# Interface mutations in a minibinder against a class IV adenylate cyclase

Target, the class IV adenylate cyclase of Paenibacillus hemerocallicola: MDQGGDFAMKVALRREAKYFCNDFPAVRIILAELGAEYVAVKKQTDTVFTRYDSSGRTTSGRIKARTEEDGRCLVYVYDRSSNESTVEFEYYEFRDEQIVSMLQSLLGEPVIVVKEREIWTLHHLIFHLDTVEEIGTLFEVEAIGHADMVDWNACMDRIQPYLTGKIEGSNEDLVRAGRVEYDDGDASRRA

Starting minibinder, 64 residues: MTDKELEDLFLQFVIKLLEILNPYPGYKEKAKAVVKKVMSNPEFMEDLREALERIKAKLDAMDN

The two are predicted to dock like this:
Amino acid sequence: MDQGGDFAMKVALRREAKYFCNDFPAVRIILAELGAEYVAVKKQTDTVFTRYDSSGRTTSGRIKARTEEDGRCLVYVYDRSSNESTVEFEYYEFRDEQIVSMLQSLLGEPVIVVKEREIWTLHHLIFHLDTVEEIGTLFEVEAIGHADMVDWNACMDRIQPYLTGKIEGSNEDLVRAGRVEYDDGDASRRA
Amino acid sequence: MTDKELEDLFLQFVIKLLEILNPYPGYKEKAKAVVKKVMSNPEFMEDLREALERIKAKLDAMDN
Repeated sequence: MDQGGDFAMKVALRREAKYFCNDFPAVRIILAELGAEYVAVKKQTDTVFTRYDSSGRTTSGRIKARTEEDGRCLVYVYDRSSNESTVEFEYYEFRDEQIVSMLQSLLGEPVIVVKEREIWTLHHLIFHLDTVEEIGTLFEVEAIGHADMVDWNACMDRIQPYLTGKIEGSNEDLVRAGRVEYDDGDASRRA
Repeated sequence: MTDKELEDLFLQFVIKLLEILNPYPGYKEKAKAVVKKVMSNPEFMEDLREALERIKAKLDAMDN
């Protein structure tokens, strides 16, 4: 199945949700009350290559090069043949960001997403409090492996009042569109 | 792993990326030229060698 040039780790992502959030201090308090543990804050630059059709939808796979402050660059390869309900990707680690320039010369113009990601965990749940340039402040929850829906629902019942709108697109889609999407009464919000 | 073997392996990786996104006429020739150019940087070549040898060792240990 995965023969030859498959040098990556595969990760199954079962469920995720992403929202605008204007109140990280309140969410941090709730996460601590729920027993979640703070892990780290990371600054990440994602250089994303994908092809869009005329309606702005992705028509092929996605190549994401994530550069972190220590100079480490992680190249994620998402194949269109992957199961849509489970995210599979190949993963490569480089010490030199030169891989990013090479990818750009071959794959064309990327979308750049720069963010600071604050990470918390509780059992199989991962929470991200992200400050994303050109988009805003976002809350993301992921359930990895065999996450219990009871835990997910219990956490989200507490956190939902501080979330201002669900986000259905990727960060790179929002950056490409040129405006931060919001639900606070701006009638010009667009896809 | 020899330099030639490393270059060939990396070229196949780059070709795979192009085929995932959007192959175009001559893409293999362009990939070969770009790979040769970036691998003329010895620091990049050594970083790539270390990364691929780590991954290969993990794969060999798992199922061979």

The site is largely hydrophobic. Binder helix 1 lies across target strand residues Phe49, Ile63, Val77 and Tyr92, helix 2 meets target Met102 and Leu106, and helix 3 covers target Phe7, Phe94 and Ile99. Charged target residues, including Arg51, Glu90 and Arg95, also take part. All structures and binding effects here are computed, not measured.

Each design mutates the working design, the best binder so far, which is initially the starting sequence.

## Val14Ile/Leu17Asn/Lys30Glu/Phe44Asn

Val14Ile/Leu17Asn/Lys30Glu/Phe44Asn is predicted to weaken binding greatly, and yields no reliable bound structure. In the starting binder, Leu17 rests on target Ile63 and Val77, Phe44 on target Gln98 and Ile99, and Val14 on target Met102, while Lys30 hydrogen-bonds to the target Ser105 backbone. Polar asparagines probably suit these hydrophobic patches poorly, although no mutation is tested alone.

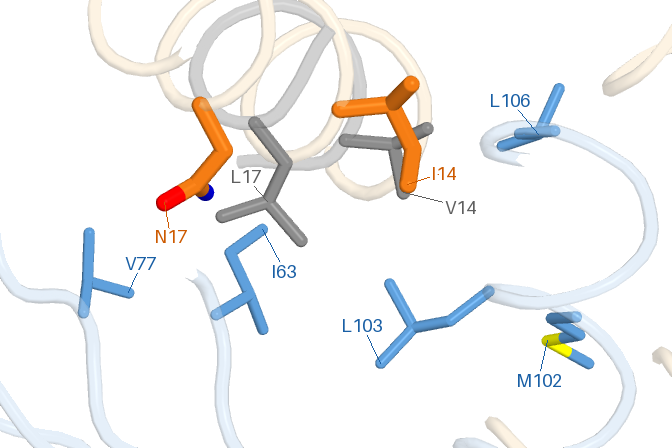
Leu17Asn and Val14Ile, with old side chains gray and new ones orange, beside target Ile63, Val77 and Met102 in blue. Only one of the repeated predictions is pictured each time, with dashes for its possible hydrogen bonds; a bond that most other predictions lack is treated as absent in the text.

## Leu18Ile/Ile55Val

The predicted change for Leu18Ile/Ile55Val is a large increase in binding. Ile18 keeps leucine's contacts with target Leu106 and Leu107. Where Ile55 meets only target Phe7, the smaller Val55 also reaches Ala8 and Met9. Binder Phe10 and Phe13 join the packing around target Phe7, and binder Ile20 gains a backbone hydrogen bond with target Gly61. Together, the mutations may let the helices seat more closely. This becomes the working design.

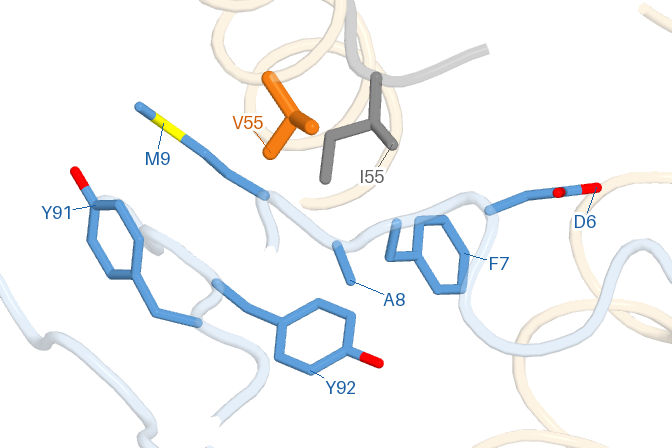
Ile55Val beside target Phe7, Ala8 and Met9.

## Asn22His/Asn41Ala/Leu48Phe/Arg54Lys

Asn22His/Asn41Ala/Leu48Phe/Arg54Lys is expected to bind worse than the working design. Leu48 touches target Phe7 and Phe94, but Phe48 keeps only Phe94, and binder Phe10 also loses target Phe7. The bulkier ring may disturb this cluster. His22 preserves contact with target Arg51, while Ala41 and Lys54 make no lasting contact.

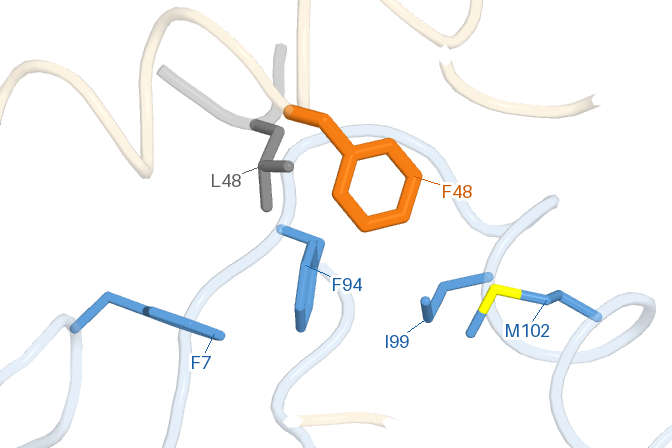
Leu48Phe among target Phe7, Phe94, Ile99 and Met102.

## Ile18Glu/Asn22Ser/Ala31Tyr/Leu52Lys

The binder bearing Ile18Glu/Asn22Ser/Ala31Tyr/Leu52Lys is predicted to hold the target far less well, and cannot be placed with confidence. Charges replace Ile18, which lies against target Leu106 and Leu107, and Leu52, which lies against target Phe7. Burying them is probably costly. Tyr31 may also crowd target Leu106, which alanine only grazes.

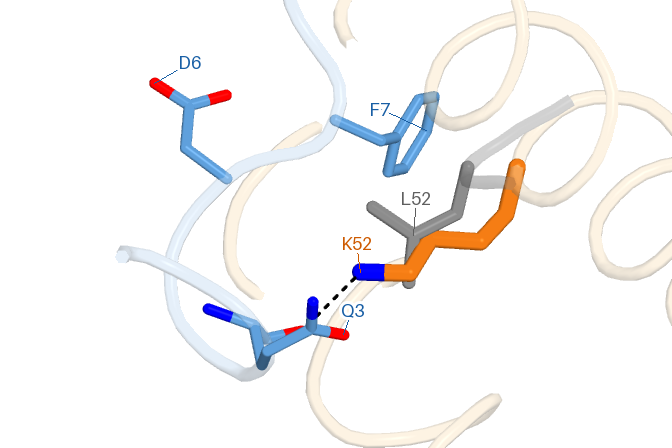
Leu52Lys near target Gln3, Asp6 and Phe7.

## Ile20Phe/Tyr24Glu/Ala51Ser/Val55Ile

Under Ile20Phe/Tyr24Glu/Ala51Ser/Val55Ile, predicted affinity goes down. Phe20 spreads onto target Arg62, Ile63 and Val77, but exchanges the backbone hydrogen bond with target Gly61 for one to Arg51. Glu24 loses tyrosine's bond to the target Leu106 backbone, and Ser51 trades packing on target Phe94 for a bond to the Glu93 backbone. Restoring Ile55 forfeits target Ala8 and Met9, consistent with valine fitting better.

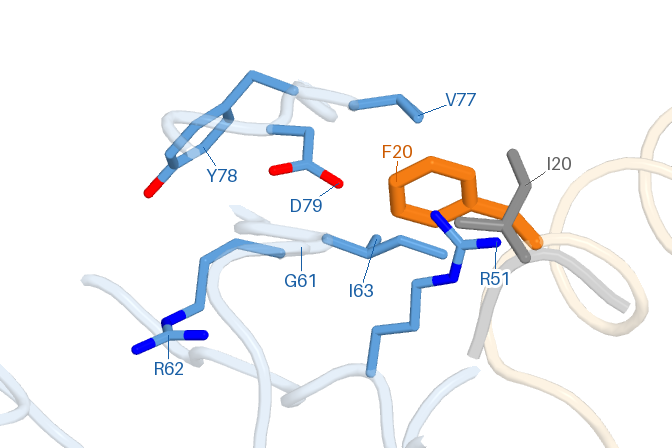
Ile20Phe beside target Arg51, Gly61, Arg62, Ile63 and Val77.

## Leu6Met/Lys58Asp

Leu6Met/Lys58Asp leaves predicted binding about unchanged, and is not retained. Asp58 still touches target Met9, but loses both lysine's salt bridge with target Glu93 and its like-charge approach to target Arg72, effects that may cancel. Binder position 6 makes little contact in either form.

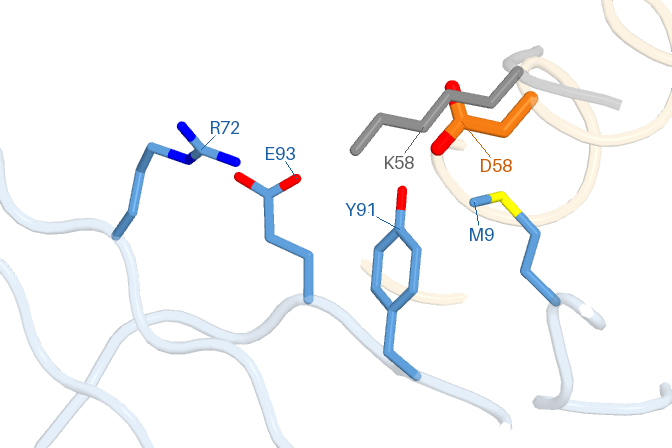
Lys58Asp with target Met9, Arg72, Tyr91 and Glu93.

## Lys16Trp/Leu21Val/Val38Ala/Glu43Lys

For Lys16Trp/Leu21Val/Val38Ala/Glu43Lys, the computed change in binding is an increase. Trp16 replaces a salt bridge to target Glu90 with packing on target Gly4 and Val77, plausibly burying more nonpolar surface. Val21 keeps target Phe49 and Thr50 and exchanges Leu107 for Ile63. Ala38 largely withdraws from target Met102, while Lys43 brushes the oppositely charged target Asp96. The gain cannot be assigned to one mutation, and all four enter the working design.

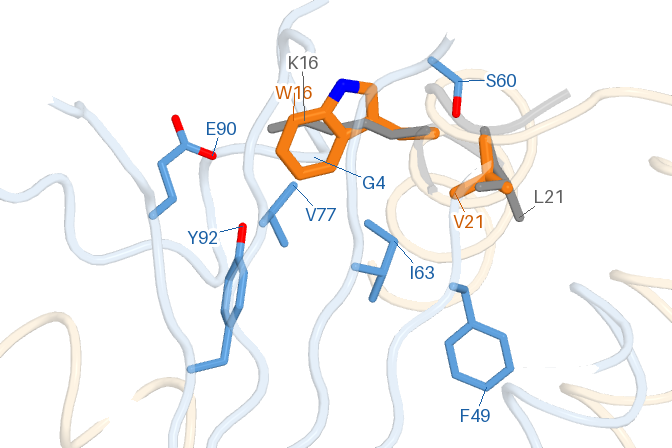
Leu21Val and Lys16Trp with target Gly4, Phe49, Ile63, Val77 and Glu90.

## Ile20Gln/Met62Gln

The prediction for Ile20Gln/Met62Gln is poorer binding. Gln20 keeps the backbone bond with target Gly61, but its packing moves from target Gly61 and Ile63 to Val77, which binder Leu17 no longer touches. Gln62 loses methionine's contact with target Met9. Glutamine may be too polar to maintain the original packing.

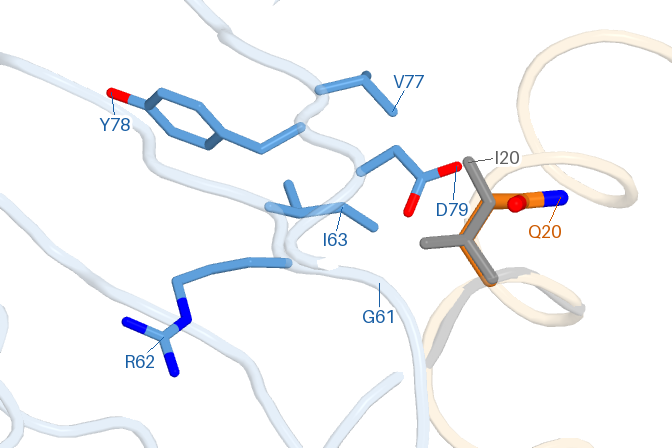
Ile20Gln beside target Gly61, Ile63 and Val77.

## Asn22Glu/Ala38Val

The binder carrying Asn22Glu/Ala38Val is modelled to bind about as well as the working design, which stays in place. Glu22 turns a hydrogen bond with target Arg51 into a salt bridge, and Val38 regains packing on target Met102. Losses elsewhere may offset these gains, including the contacts of binder Asn41 with target Gln98 and binder Leu9 with target Phe7.

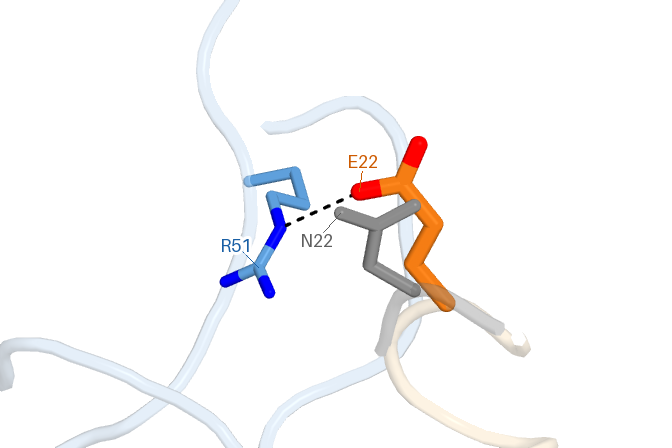
Asn22Glu next to target Arg51.

## Ala31Tyr/Asn41Asp/Phe44Arg/Leu59Asn

With Ala31Tyr/Asn41Asp/Phe44Arg/Leu59Asn, predicted affinity falls sharply and no dependable complex emerges. Arg44 puts a charge where phenylalanine covers target Gln98 and Ile99, and Asp41 alters a hydrogen-bond partner of that same Gln98. Lost hydrophobic packing is a plausible cause, as is crowding of target Leu106 by Tyr31.

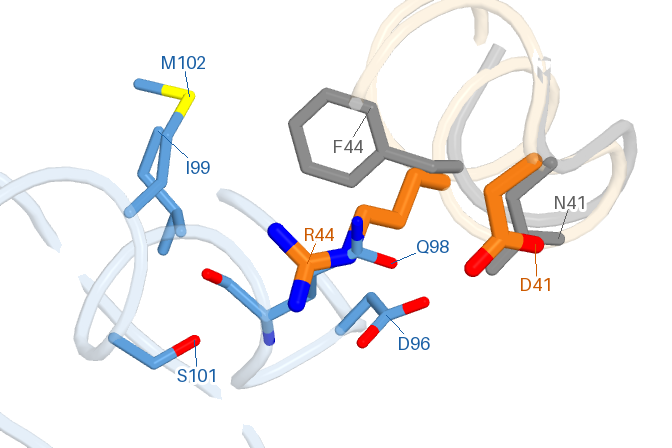
Phe44Arg and Asn41Asp, overlaid on the working design's pose, near target Asp96, Gln98 and Ile99.

## Val14Leu/Trp16Phe/Tyr24Glu/Ala38Tyr

Val14Leu/Trp16Phe/Tyr24Glu/Ala38Tyr leaves computed binding roughly unchanged, and is not carried forward. Phe16 keeps target Val77 and swaps Gly4 for Phe7, while Leu14 and Tyr38 engage target Met102 more fully. Glu24 exchanges a bond to the target Leu106 backbone for a salt bridge with target Arg51, which loses its hydrogen bond to binder Asn22. Gains and losses appear to balance.

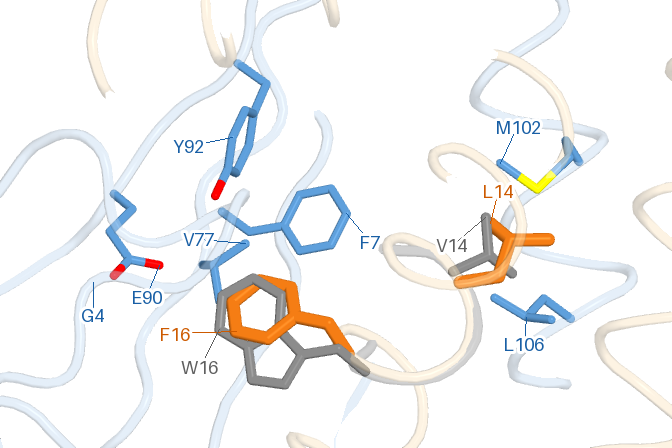
Trp16Phe and Val14Leu with target Gly4, Phe7, Val77, Met102 and Leu106.

## Ala38Asn/Leu48Asp

The predicted effect of Ala38Asn/Leu48Asp is a large decrease in binding, with the binder's placement left uncertain. Ala38 only skims target Gln98 and Met102, whereas Leu48 sits against target Phe94. A carboxylate facing that aromatic ring is probably the greater penalty.

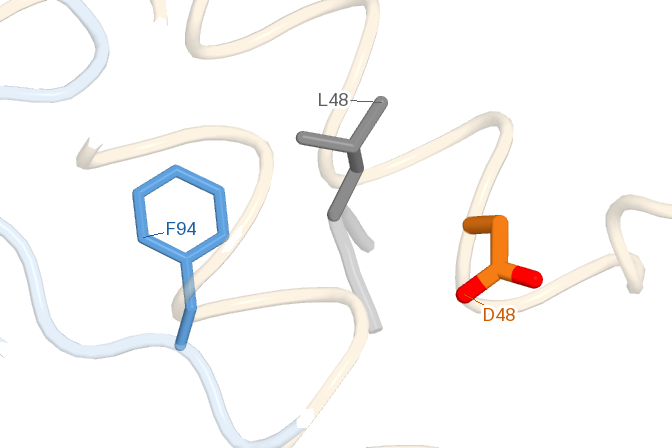
Leu48Asp, overlaid on the working design's pose, beside target Phe94.

## Lys30Ser/Leu48Glu

Much worse binding is expected for Lys30Ser/Leu48Glu, again without a trustworthy complex. Serine is probably too short to reproduce lysine's bond to the target Ser105 backbone or its contact with target Leu106. Glu48 repeats the acidic substitution beside target Phe94, supporting the inference that this patch disfavors negative charge.

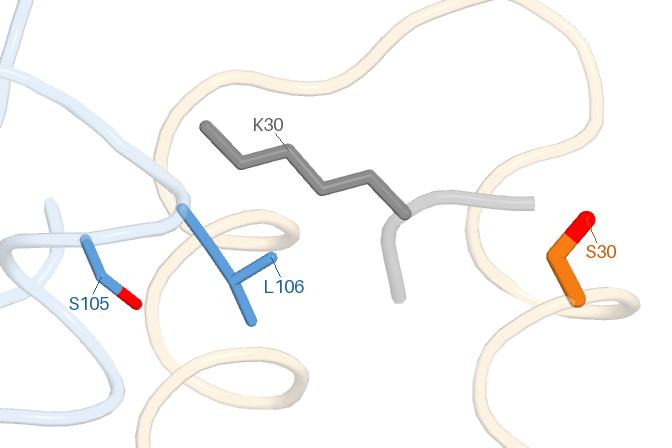
Lys30Ser, overlaid on the working design's pose, near target Ser105 and Leu106.

## Ile20Thr/Leu48Pro

The binder with Ile20Thr/Leu48Pro is predicted to grip the target less well. Both positions keep their partners, Thr20 with target Gly61 and Ile63, and Pro48 with target Phe94. However, the binder shifts, and its Leu9, Trp16 and Leu17 lose target Phe7, Gly4 and Val77, respectively. Proline may distort helix 3.

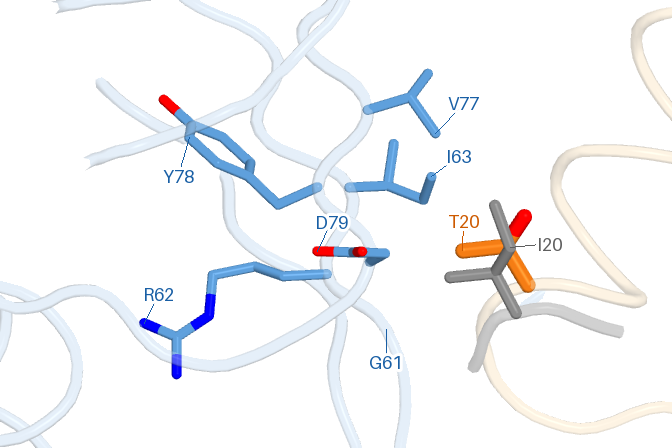
Ile20Thr beside target Gly61, Ile63 and Val77.

## Val21Met/Phe44Ser

Under Val21Met/Phe44Ser, computed affinity drops. Met21 keeps valine's contacts and adds target Leu107, but Ser44 abandons target Gln98 and Ile99 for a hydrogen bond to Asp96. That bond probably cannot replace the ring's packing. Binder Leu9, Trp16 and Asn22 also lose interactions.

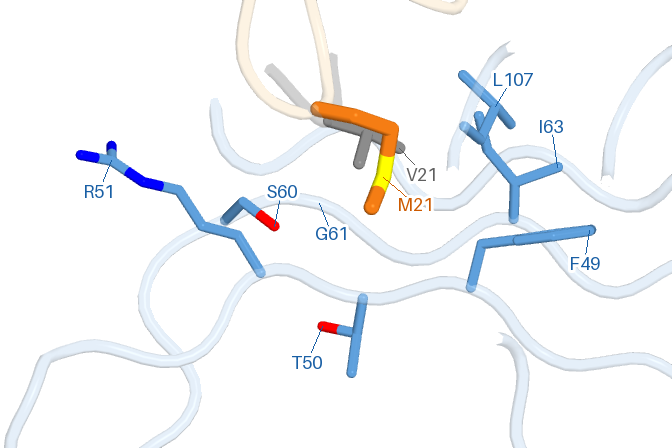
Val21Met among target Phe49, Thr50, Ile63 and Leu107.

## Leu6Ala/Phe10Gln/Leu48Phe/Lys58Tyr

Leu6Ala/Phe10Gln/Leu48Phe/Lys58Tyr greatly weakens predicted binding. Ala6 loses target Phe7, Gln10 loses target Phe7, Ile99 and Met102, and Tyr58 loses target Met9, Tyr91 and Glu93. Phe48 adds target Met102, but binder Leu9 and Leu52 also release target Phe7. Dismantling that cluster probably explains much of the decline.

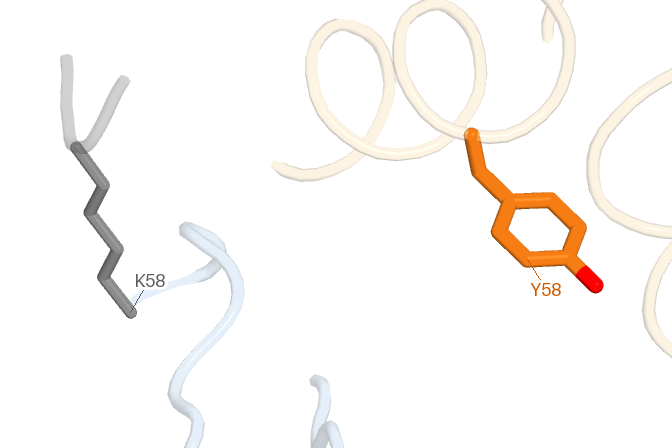
Lys58Tyr, with the old binder overlaid on the new pose and no target residue near enough to draw.

## The final design

The best design carries Lys16Trp/Leu18Ile/Leu21Val/Val38Ala/Glu43Lys/Ile55Val. It is predicted to bind far better than the start, through a confidently modelled interface.

Final sequence: MTDKELEDLFLQFVIWLIEIVNPYPGYKEKAKAVVKKAMSNPKFMEDLREALERVKAKLDAMDN

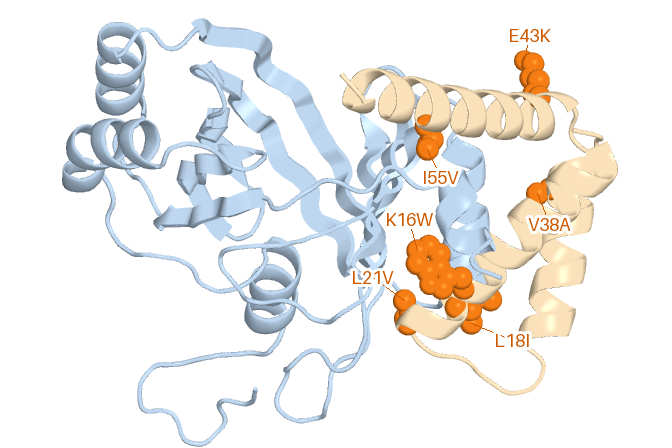
The final complex, with the target pale blue, the binder pale orange and the mutated side chains as orange spheres.

## What the target wants

The predictions favor well-fitted hydrophobic coverage, although each preference is inferred from combined mutations. Binder Leu6, Leu9, Phe10, Phe13, Leu52 and a compact Val55 surround target Phe7. An aromatic residue at binder position 16 and aliphatic residues at 17, 18, 20 and 21 cover the surface formed by target Val77, Ile63, Phe49 and Leu107. Binder Phe44 suits target Gln98 and Ile99, and binder Leu48 suits target Phe94. Every design replacing either fares worse.

Around this core, the favored design keeps hydrogen bonds from binder Ile20 and Lys30 to the target backbone, while designs adding a salt bridge to target Arg51 show no net gain. Binder position 38 accommodates alanine, valine or tyrosine. The predictions argue against polar or charged side chains at binder positions 10, 17, 18, 20, 44, 48 and 52, against proline or phenylalanine at 48, and possibly against a bulky residue at 31.